The starting design was an 87-residue helical minibinder, modelled against an oxidoreductase from Actinomycetes. The target sequence shown may be just one domain of the enzyme.

Target: MDDNENRASVRGKVAVITGGARGVGAATAQLLVDKGARVAIIDLEESQVVFDRGAASVLSLKGDVTDANDMAAAVEKVLDHFGRIDIVIANAGVAARGSTVRASSTQVNDRLWNINVGGVFTTVRACLPSVIANRGHVVLLSSVFAFLNGAGTLPYAMSKAAVEQLGRGLGVELASHGVTVTTVYFSLVDTEMIRQSVDSDPTAQKLLGTLPRPFRKRITPAEAASAIVGGVERRKARVFRPRRWAGVSALRGVVSVVLDAHQASDATTQTMLRELDRRDGEGRLTS

Starting design: MSSREVIEIVDFMTEFLDEMKKKIDDNDDDGNKDLRNLRFAFLWIFYLQAKIFLRKYAKDDPELREYLESKIKLFHDELEKFADIDD

Folding the sequences together gives this model.
């Protein structure tokens, strides 16, 4: 099928991006501006990013996605400034250092879920009236961990499975409104999140090392941004990067049975999980 | 399960992957991206299953162990080729 026949230009459209001050969010904002969109960045920190098109194309707002009043106020400012919202990209999210459920911190888990699940839900809900009015787009950042077991990172994996479920259900709910919902599945993106949660953690590195190299391939923030914007332009329900994960997802029922059984008896995996089980789970969240 | 049954299953896995590769190659260009992605997923499934077979059935069977180690290497090497593909 020729994807070009269903393209939806972003030129002149207004996009709201949460977590847009750095990483994938910042790369996505830059790409949208380059394509002629207007962008509102909502982040805990005000963005210092300077765009070629000047201030009229970009609005930077401070907002906490876990605070419904904050988000409502931020969205109101976007509507005052740009007059509409066509695209919402719920990109704000965090990861924690690897841990087992038994060893994990309740406080870290609660904060992670408040941001990755509650924050996404709040962001979508705040933007949705305008997105519906403009027959726009919703983009949700899930992960390949939405359908892999996530042993050693279950709070994160659980949060991304919840986001996947939101994307599937919202896509059905919004079909009659002419709004598309794109659920994005990345494995590893070369960002501060991965450097802090994986690269600085030898146990996490050894767990990842049990996978063949194609499963450990990282994409750049620019490649991630291209995938997100391409999903909007092509009205795709699902976007995978690396693309090979689409096949794994299509066969996820069989993959999960075999992978879970293998990992349950794999000596290296079990040794690393025992190490996680014995260590302090009070690690820092990274966005 | 007997050693013969394990070998028959893994031979089928190998033949299945080979037939998928032939079909992908015969359609050349970029026409079979979905089929290539499915073959990648089957490679992983079969790789993992062969490792489970090795652990479960080959403890006291040197011939089965050698056979399975050979197939695991084959599947692994095929998976590794995807690391070099622009995706």
């Amino acid at each position: 099928m020729d994807d070009n026949e269903n393209r939806a230009s972003v030129r002149g459209k207004v996009a709201v991006i949460t977590g847009g001050a750095r990483g994938v969010g910042a790369a996505t904002a830059q790409l949208l501006v380059d394509k002629g969109a207007r962008v509102a960045i909502i982040d805990l920190e005000e963005s210092q990013v300077v765009f070629d098109r000047g201030a009229a194309s970009v609005l930077s707002l401070k907002g906490d996605v876990t605070d419904a009043n904050d988000m409502a106020a931020a969205v109101e400012k976007v509507l005052d400034h740009f007059g509409r919202i066509d695209i919402v990209i719920a990109n704000a999210g965090v990861a924690a250092r690897g841990s087992t459920v038994r060893a994990s911190s309740t406080q870290v888990n609660d904060r992670l879920w408040n941001i990755n699940v509650g924050g996404v839900f709040t962001t979508v809900r705040a933007c949705l009236p305008s997105v519906i009015a403009n027959r726009g787009h919703v983009v949700l950042l899930s992960s390949v961990f939405a359908f892999l077991n996530g042993a050693g990172t279950l709070p994160y994996a659980m949060s991304k499975a919840a986001v996947e479920q939101l994307g599937r259900g919202l896509g059905v709910e919004l079909a009659s409104h002419g709004v598309t919902v794109t659920t994005v599945y990345f494995s590893l993106v070369d960002t501060e999140m991965i450097r802090q949660s994986v690269d600085s953690d030898p146990t996490a590195q050894k767990l990842l090392g049990t996978l063949p190299r194609p499963f450990r391939k990282r994409i750049t923030p620019a490649e991630a941004a291209s995938a997100i914007v391409g999903g909007v332009e092509r009205r795709k329900a699902r976007v995978f990067r690396p693309r090979r994960w689409a096949g794994v997802s299509a066969l996820r029922g069989v993959v999960s049975v075999v992978l879970d059984a293998h990992q349950a008896s794999d000596a290296t995996t079990q040794t690393m999980l025992r190490e996680l089980d014995r260590r302090d789970g009070e690690g820092r969240l990274t966005s | 399960m007997s050693s013969r049954e394990v070998i028959e299953i893994v031979d089928f896995m190998t033949e299945f992957l080979d037939e998928m590769k032939k079909k992908i190659d015969d359609n050349d260009d970029d026409g079979n991206k979905d089929l290539r992605n499915l073959r990648f997923a089957f490679l992983w499934i079969f790789y993992l299953q062969a490792k489970i077979f090795l652990r479960k059935y080959a403890k006291d069977d040197p011939e089965l162990r050698e056979y399975l180690e050979s197939k695991i290497k084959l599947f692994h090497d095929e998976l590794e080729k995807f690391a070099d593909i622009d995706d």

All structures and effects on binding described here were computed, and none was measured.

The binder laid its second helix along a mostly hydrophobic stretch of the target. Binder residues L38, A41, F42 and I45 covered the surface from G247 to V255, with F40 and W44 reaching over to the target's F215. Farther along that helix, L48 and I52 sat around the target's H262. The binder's third helix ran past target residues P212, R213 and P214, and its acidic tail ended beside the target's R243 and R244.

## Design 1: L38P

With L38P, the design was expected to be a far weaker binder than the starting baseline. The leucine, in the binder's second helix, had rested against the target's L251, and with proline there the binder could not be placed with confidence. Proline lacks the amide hydrogen that a helix needs, so the damage probably went beyond one lost contact to the shape of the main binding helix.

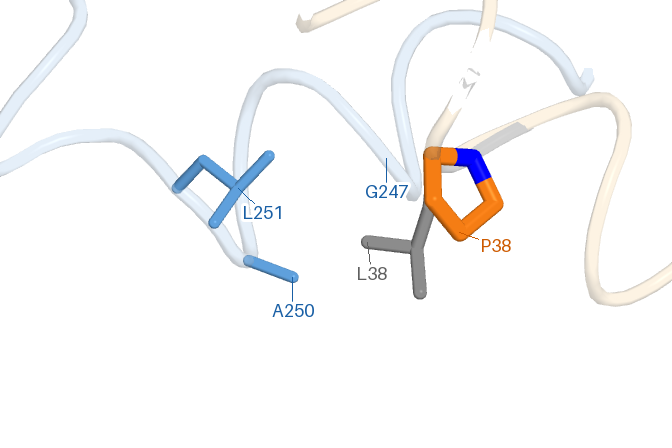
The L38P site with target residues G247, A250 and L251, showing the old side chain in gray, the new one in orange and the target's residues in blue. Only one of the repeated predictions is pictured each time, with dashes for its possible hydrogen bonds; only those that persist from model to model count as bonds in the text.

## Design 2: A83T

A83T was computed to be strongly unfavorable. In the third helix, alanine had fitted against the target's R213 and P214, whereas threonine only grazed R244. Some contacts formed nearby, but the binder's N37 lost its hydrogen bond to the target's R243 backbone, and F40 and W44 came away from target residues V248 and L148, respectively. A branched side chain may have been too much for this close approach, shifting the binder on its site.

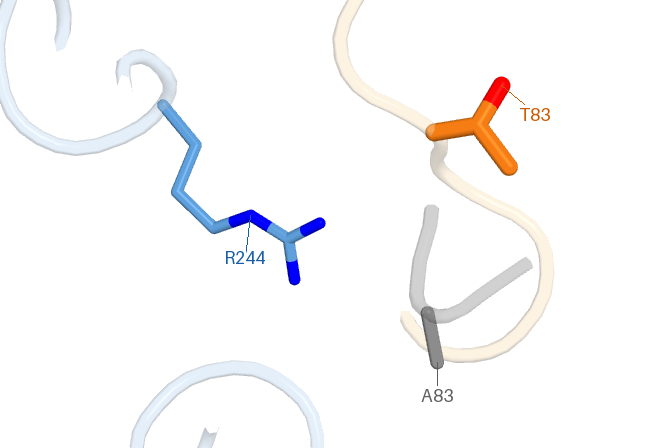
A83T beside target R244, with the old binder laid onto the new pose.

## Design 3: L79V

The L79V design came out behind the baseline in the prediction. Leucine in the third helix had touched the target's P212, and valine reached both P212 and P214, while the binder's W44 lost contact with target L148. Touching another residue was evidently no guarantee of a better fit. Valine's shorter reach and lower helix propensity could both have contributed, though the contacts did not settle the cause.

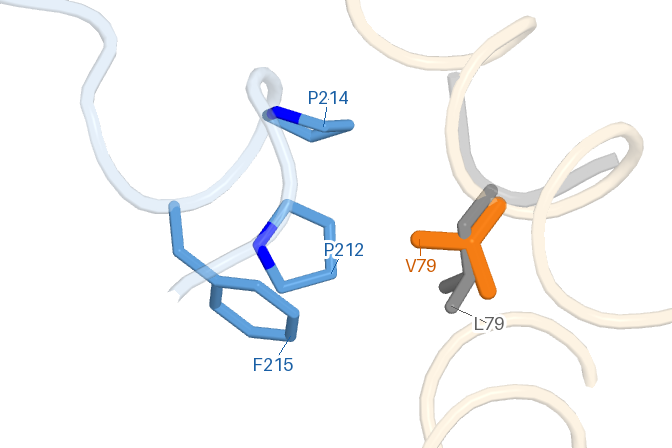
L79V with target residues P212, P214 and F215.

## Design 4: K33Q

K33Q scored above the starting design and became the new baseline. The lysine, in the second helix, had made no lasting contact with the target, but glutamine settled against the target's R243. Meanwhile the binder's D87 gave up its hydrogen bond to the backbone of that arginine. A neutral amide is an easier neighbor for arginine than another positive charge, so reduced repulsion, the new contact or both may have supplied the gain.

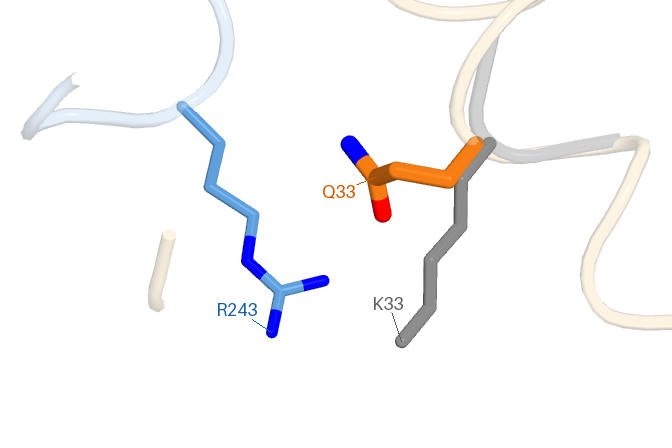
K33Q next to target R243.

## Design 5: W44G

Made on the K33Q baseline, W44G was computed to be unfavorable. From the middle of the second helix, tryptophan had spanned a hydrophobic patch formed by the target's L148, F215, V248, V255 and L259. Glycine kept only a glancing contact with F215. The binder's Y47 picked up target P212 and its R55 gained a hydrogen bond to target S265, but these apparently could not make up for the missing ring.

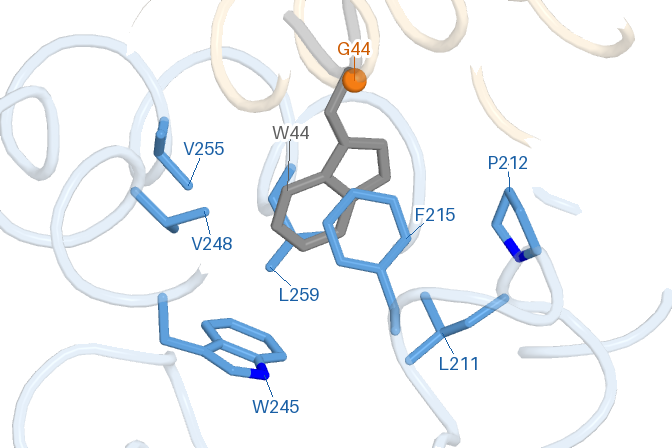
W44G among target residues L211, P212, F215, W245, V248, V255 and L259.

## Design 6: L48F

The prediction put L48F far behind the baseline. One turn along from W44, leucine had nestled against the target's V258, L259 and H262. Phenylalanine kept L259 and H262 but exchanged V258 for L211, and the binder's Y47 and R55 gained the same contacts as in the previous design. Since the side chain was still hydrophobic, the likely trouble was shape, with a broad, rigid ring fitting poorly where leucine had sat.

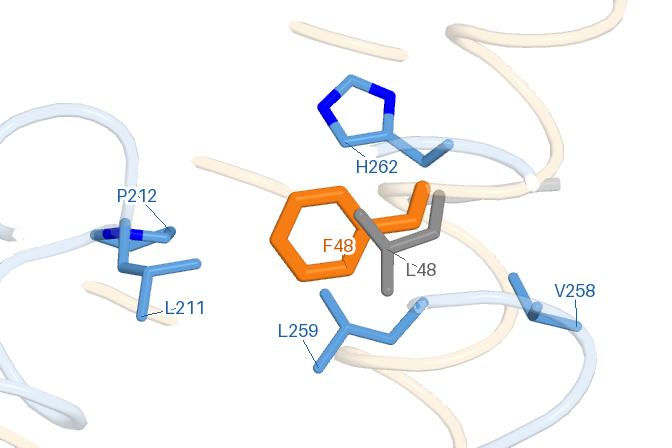
L48F with target residues L211, P212, V258, L259 and H262.

## Design 7: A83R

A83R was expected to give a weaker binder than the baseline. In place of alanine's close fit against the target's R213 and P214, it put a positive charge near R213. The binder's H76 and F82 lost their hold on target P212 and P214, and its F40 left V248, although W44 and R55 found new contacts. Repulsion probably played a part, but neutral threonine had fared badly too, which suggested that this position also needed a small side chain.

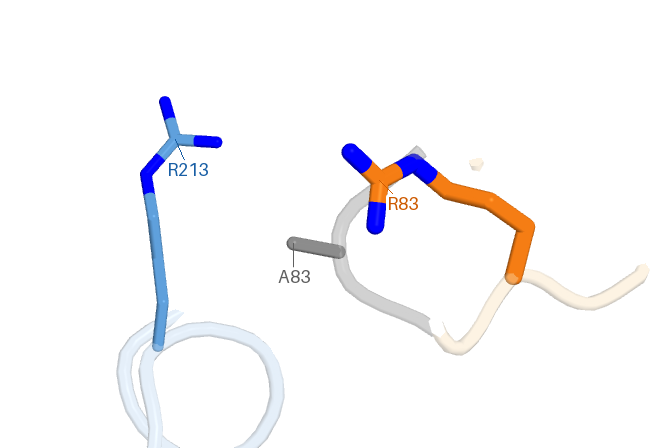
A83R near target R213, with the old binder superposed on the new pose.

## Design 8: E80Y

The E80Y design scored far below the baseline. From the third helix, glutamate had lain against the target's R213, forming a salt bridge with its side chain and a hydrogen bond with its backbone. With tyrosine, no reliable placement of the binder emerged. The glutamate seemed to be an anchor for this side of the interface, doing a job that a bulky, uncharged ring could not take over.

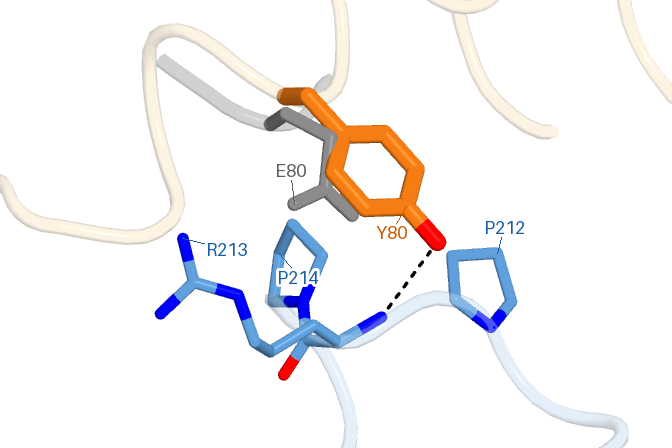
E80Y alongside target residues P212, R213 and P214.

## Design 9: W44F

W44F came out about level with the baseline in the prediction and was not kept. Phenylalanine retained the target's F215 and V255 and added L211, while letting go of L148, V248 and L259. Elsewhere, the binder's Y47 met target P212, and the backbone of A83 formed a hydrogen bond to target K217. Set beside the glycine result, this implied that position 44 needed hydrophobic bulk, and that a smaller aromatic ring could provide enough.

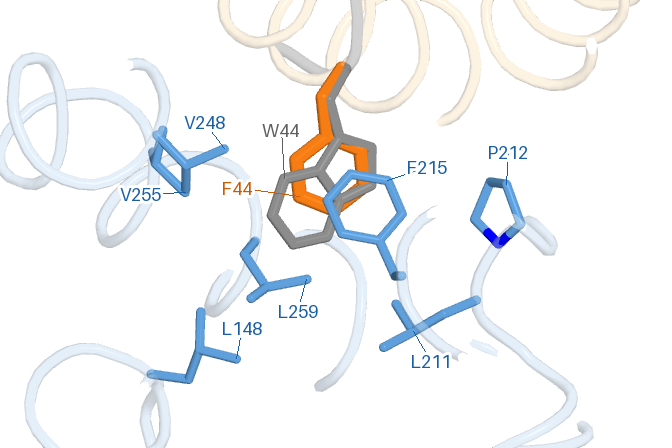
W44F surrounded by target residues L148, L211, P212, F215, V248, V255 and L259.

## Design 10: L48N

L48N was computed to be unfavorable. Asparagine stayed in touch with the target's H262 but lost the leucine's contacts with V258 and L259, as might be expected of a polar amide facing aliphatic side chains. New contacts from the binder's W44 to target W245, and from Y47 to target P212, did not rescue it. With the phenylalanine result, this pointed to a need for both nonpolar character and a leucine-like shape at position 48.

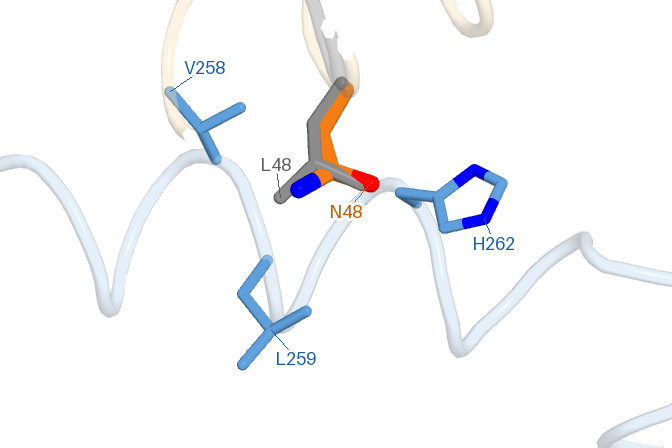
L48N facing target residues V258, L259 and H262.

## Design 11: A41G

The A41G design scored about the same as the baseline, so alanine stayed. Its methyl group, on the second helix, had sat against the target's G247 and V248. Glycine only brushed those residues and L251, while the binder's R55 gained a hydrogen bond to target S265. Despite lying within the interface, the methyl group appeared to contribute little.

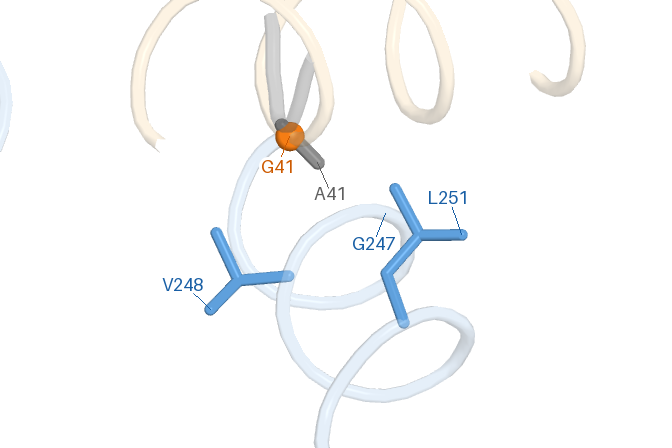
A41G opposite target residues G247, V248 and L251.

## Design 12: E8K

With E8K, the design was expected to be a stronger binder, and the edit joined K33Q in the baseline. Position 8 lay in the binder's first helix, where neither glutamate nor lysine held any consistent contact with the target, so the contacts did not explain the gain. Reversing the charge might have altered the binder's own stability or its longer-range electrostatics, but that remained conjecture.

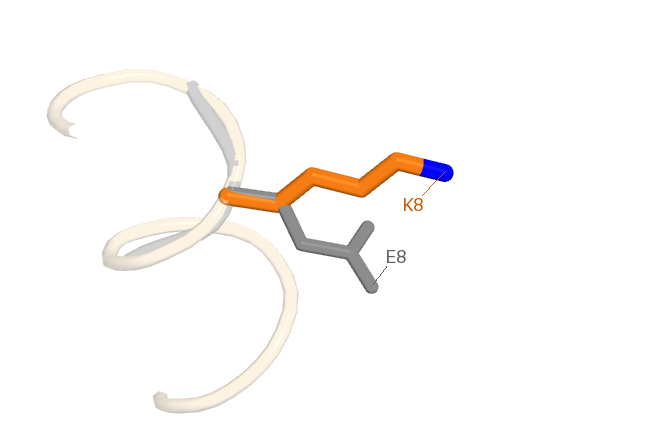
The E8K site, with no target residue close enough to be drawn.

## Design 13: E66A

Against the E8K/K33Q baseline, E66A was computed to be roughly neutral and was not carried forward. This third-helix position did not engage the target with either side chain. Removing a negative charge away from the interface was therefore no general recipe for improvement.

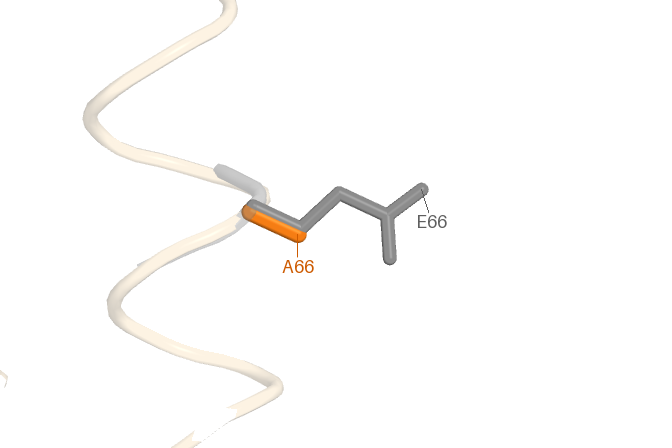
The E66A site, with no target residue near enough to show.

## Design 14: R39E

R39E left the prediction essentially unchanged, and the baseline kept its arginine. Although it lay between the binder's interface residues L38 and F40, position 39 made no persistent contact with the target as either arginine or glutamate. Consecutive side chains point in different directions around a helix, which probably explained why even a charge reversal was tolerated.

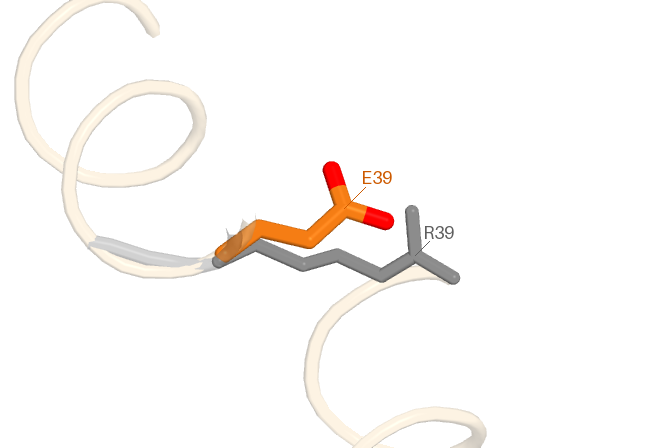
The R39E site, with no target residue within drawing range.

## The final design

The best design was E8K/K33Q, which came out far ahead of the start in the prediction and had a confidently modelled interface.

Final sequence: MSSREVIKIVDFMTEFLDEMKKKIDDNDDDGNQDLRNLRFAFLWIFYLQAKIFLRKYAKDDPELREYLESKIKLFHDELEKFADIDD

The hydrophobic contacts of the second helix were preserved. In the tail, the binder's D86 now formed a salt bridge with the target's K217, though it also lay near the like-charged E223. The binder's Q33, H76 and L79 were no longer among the steady contacts, a reason for caution in crediting the K33Q gain to direct packing.

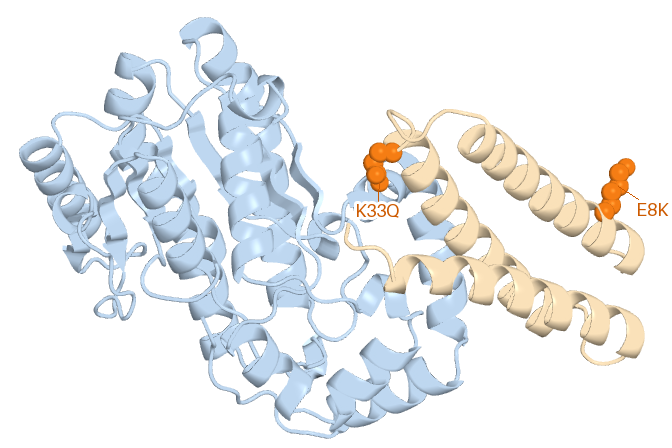
The whole final complex, with the target in pale blue, the binder in pale orange and the side chains changed by E8K/K33Q as orange spheres.

## What this target wanted from a binder

The predictions favored an unbroken helix presenting a fitted hydrophobic face to the target's F215 and its surface from V248 to H262. On the binder, that meant an aromatic residue at 44, either tryptophan or phenylalanine, and leucine at 48, while 41 could be alanine or glycine. F40, F42, I45 and I52 completed that face but were never varied.

At the target's R213 and P214, the predictions favored glutamate at binder position 80, a small alanine at 83 and leucine over valine at 79. They also preferred neutral glutamine to lysine at 33, near the target's R243, and lysine to glutamate at 8, for reasons the contacts did not reveal. The changes to avoid, as modelled, were proline at 38, glycine at 44, phenylalanine or asparagine at 48, larger side chains at 83 and loss of the salt bridge from E80 to the target's R213.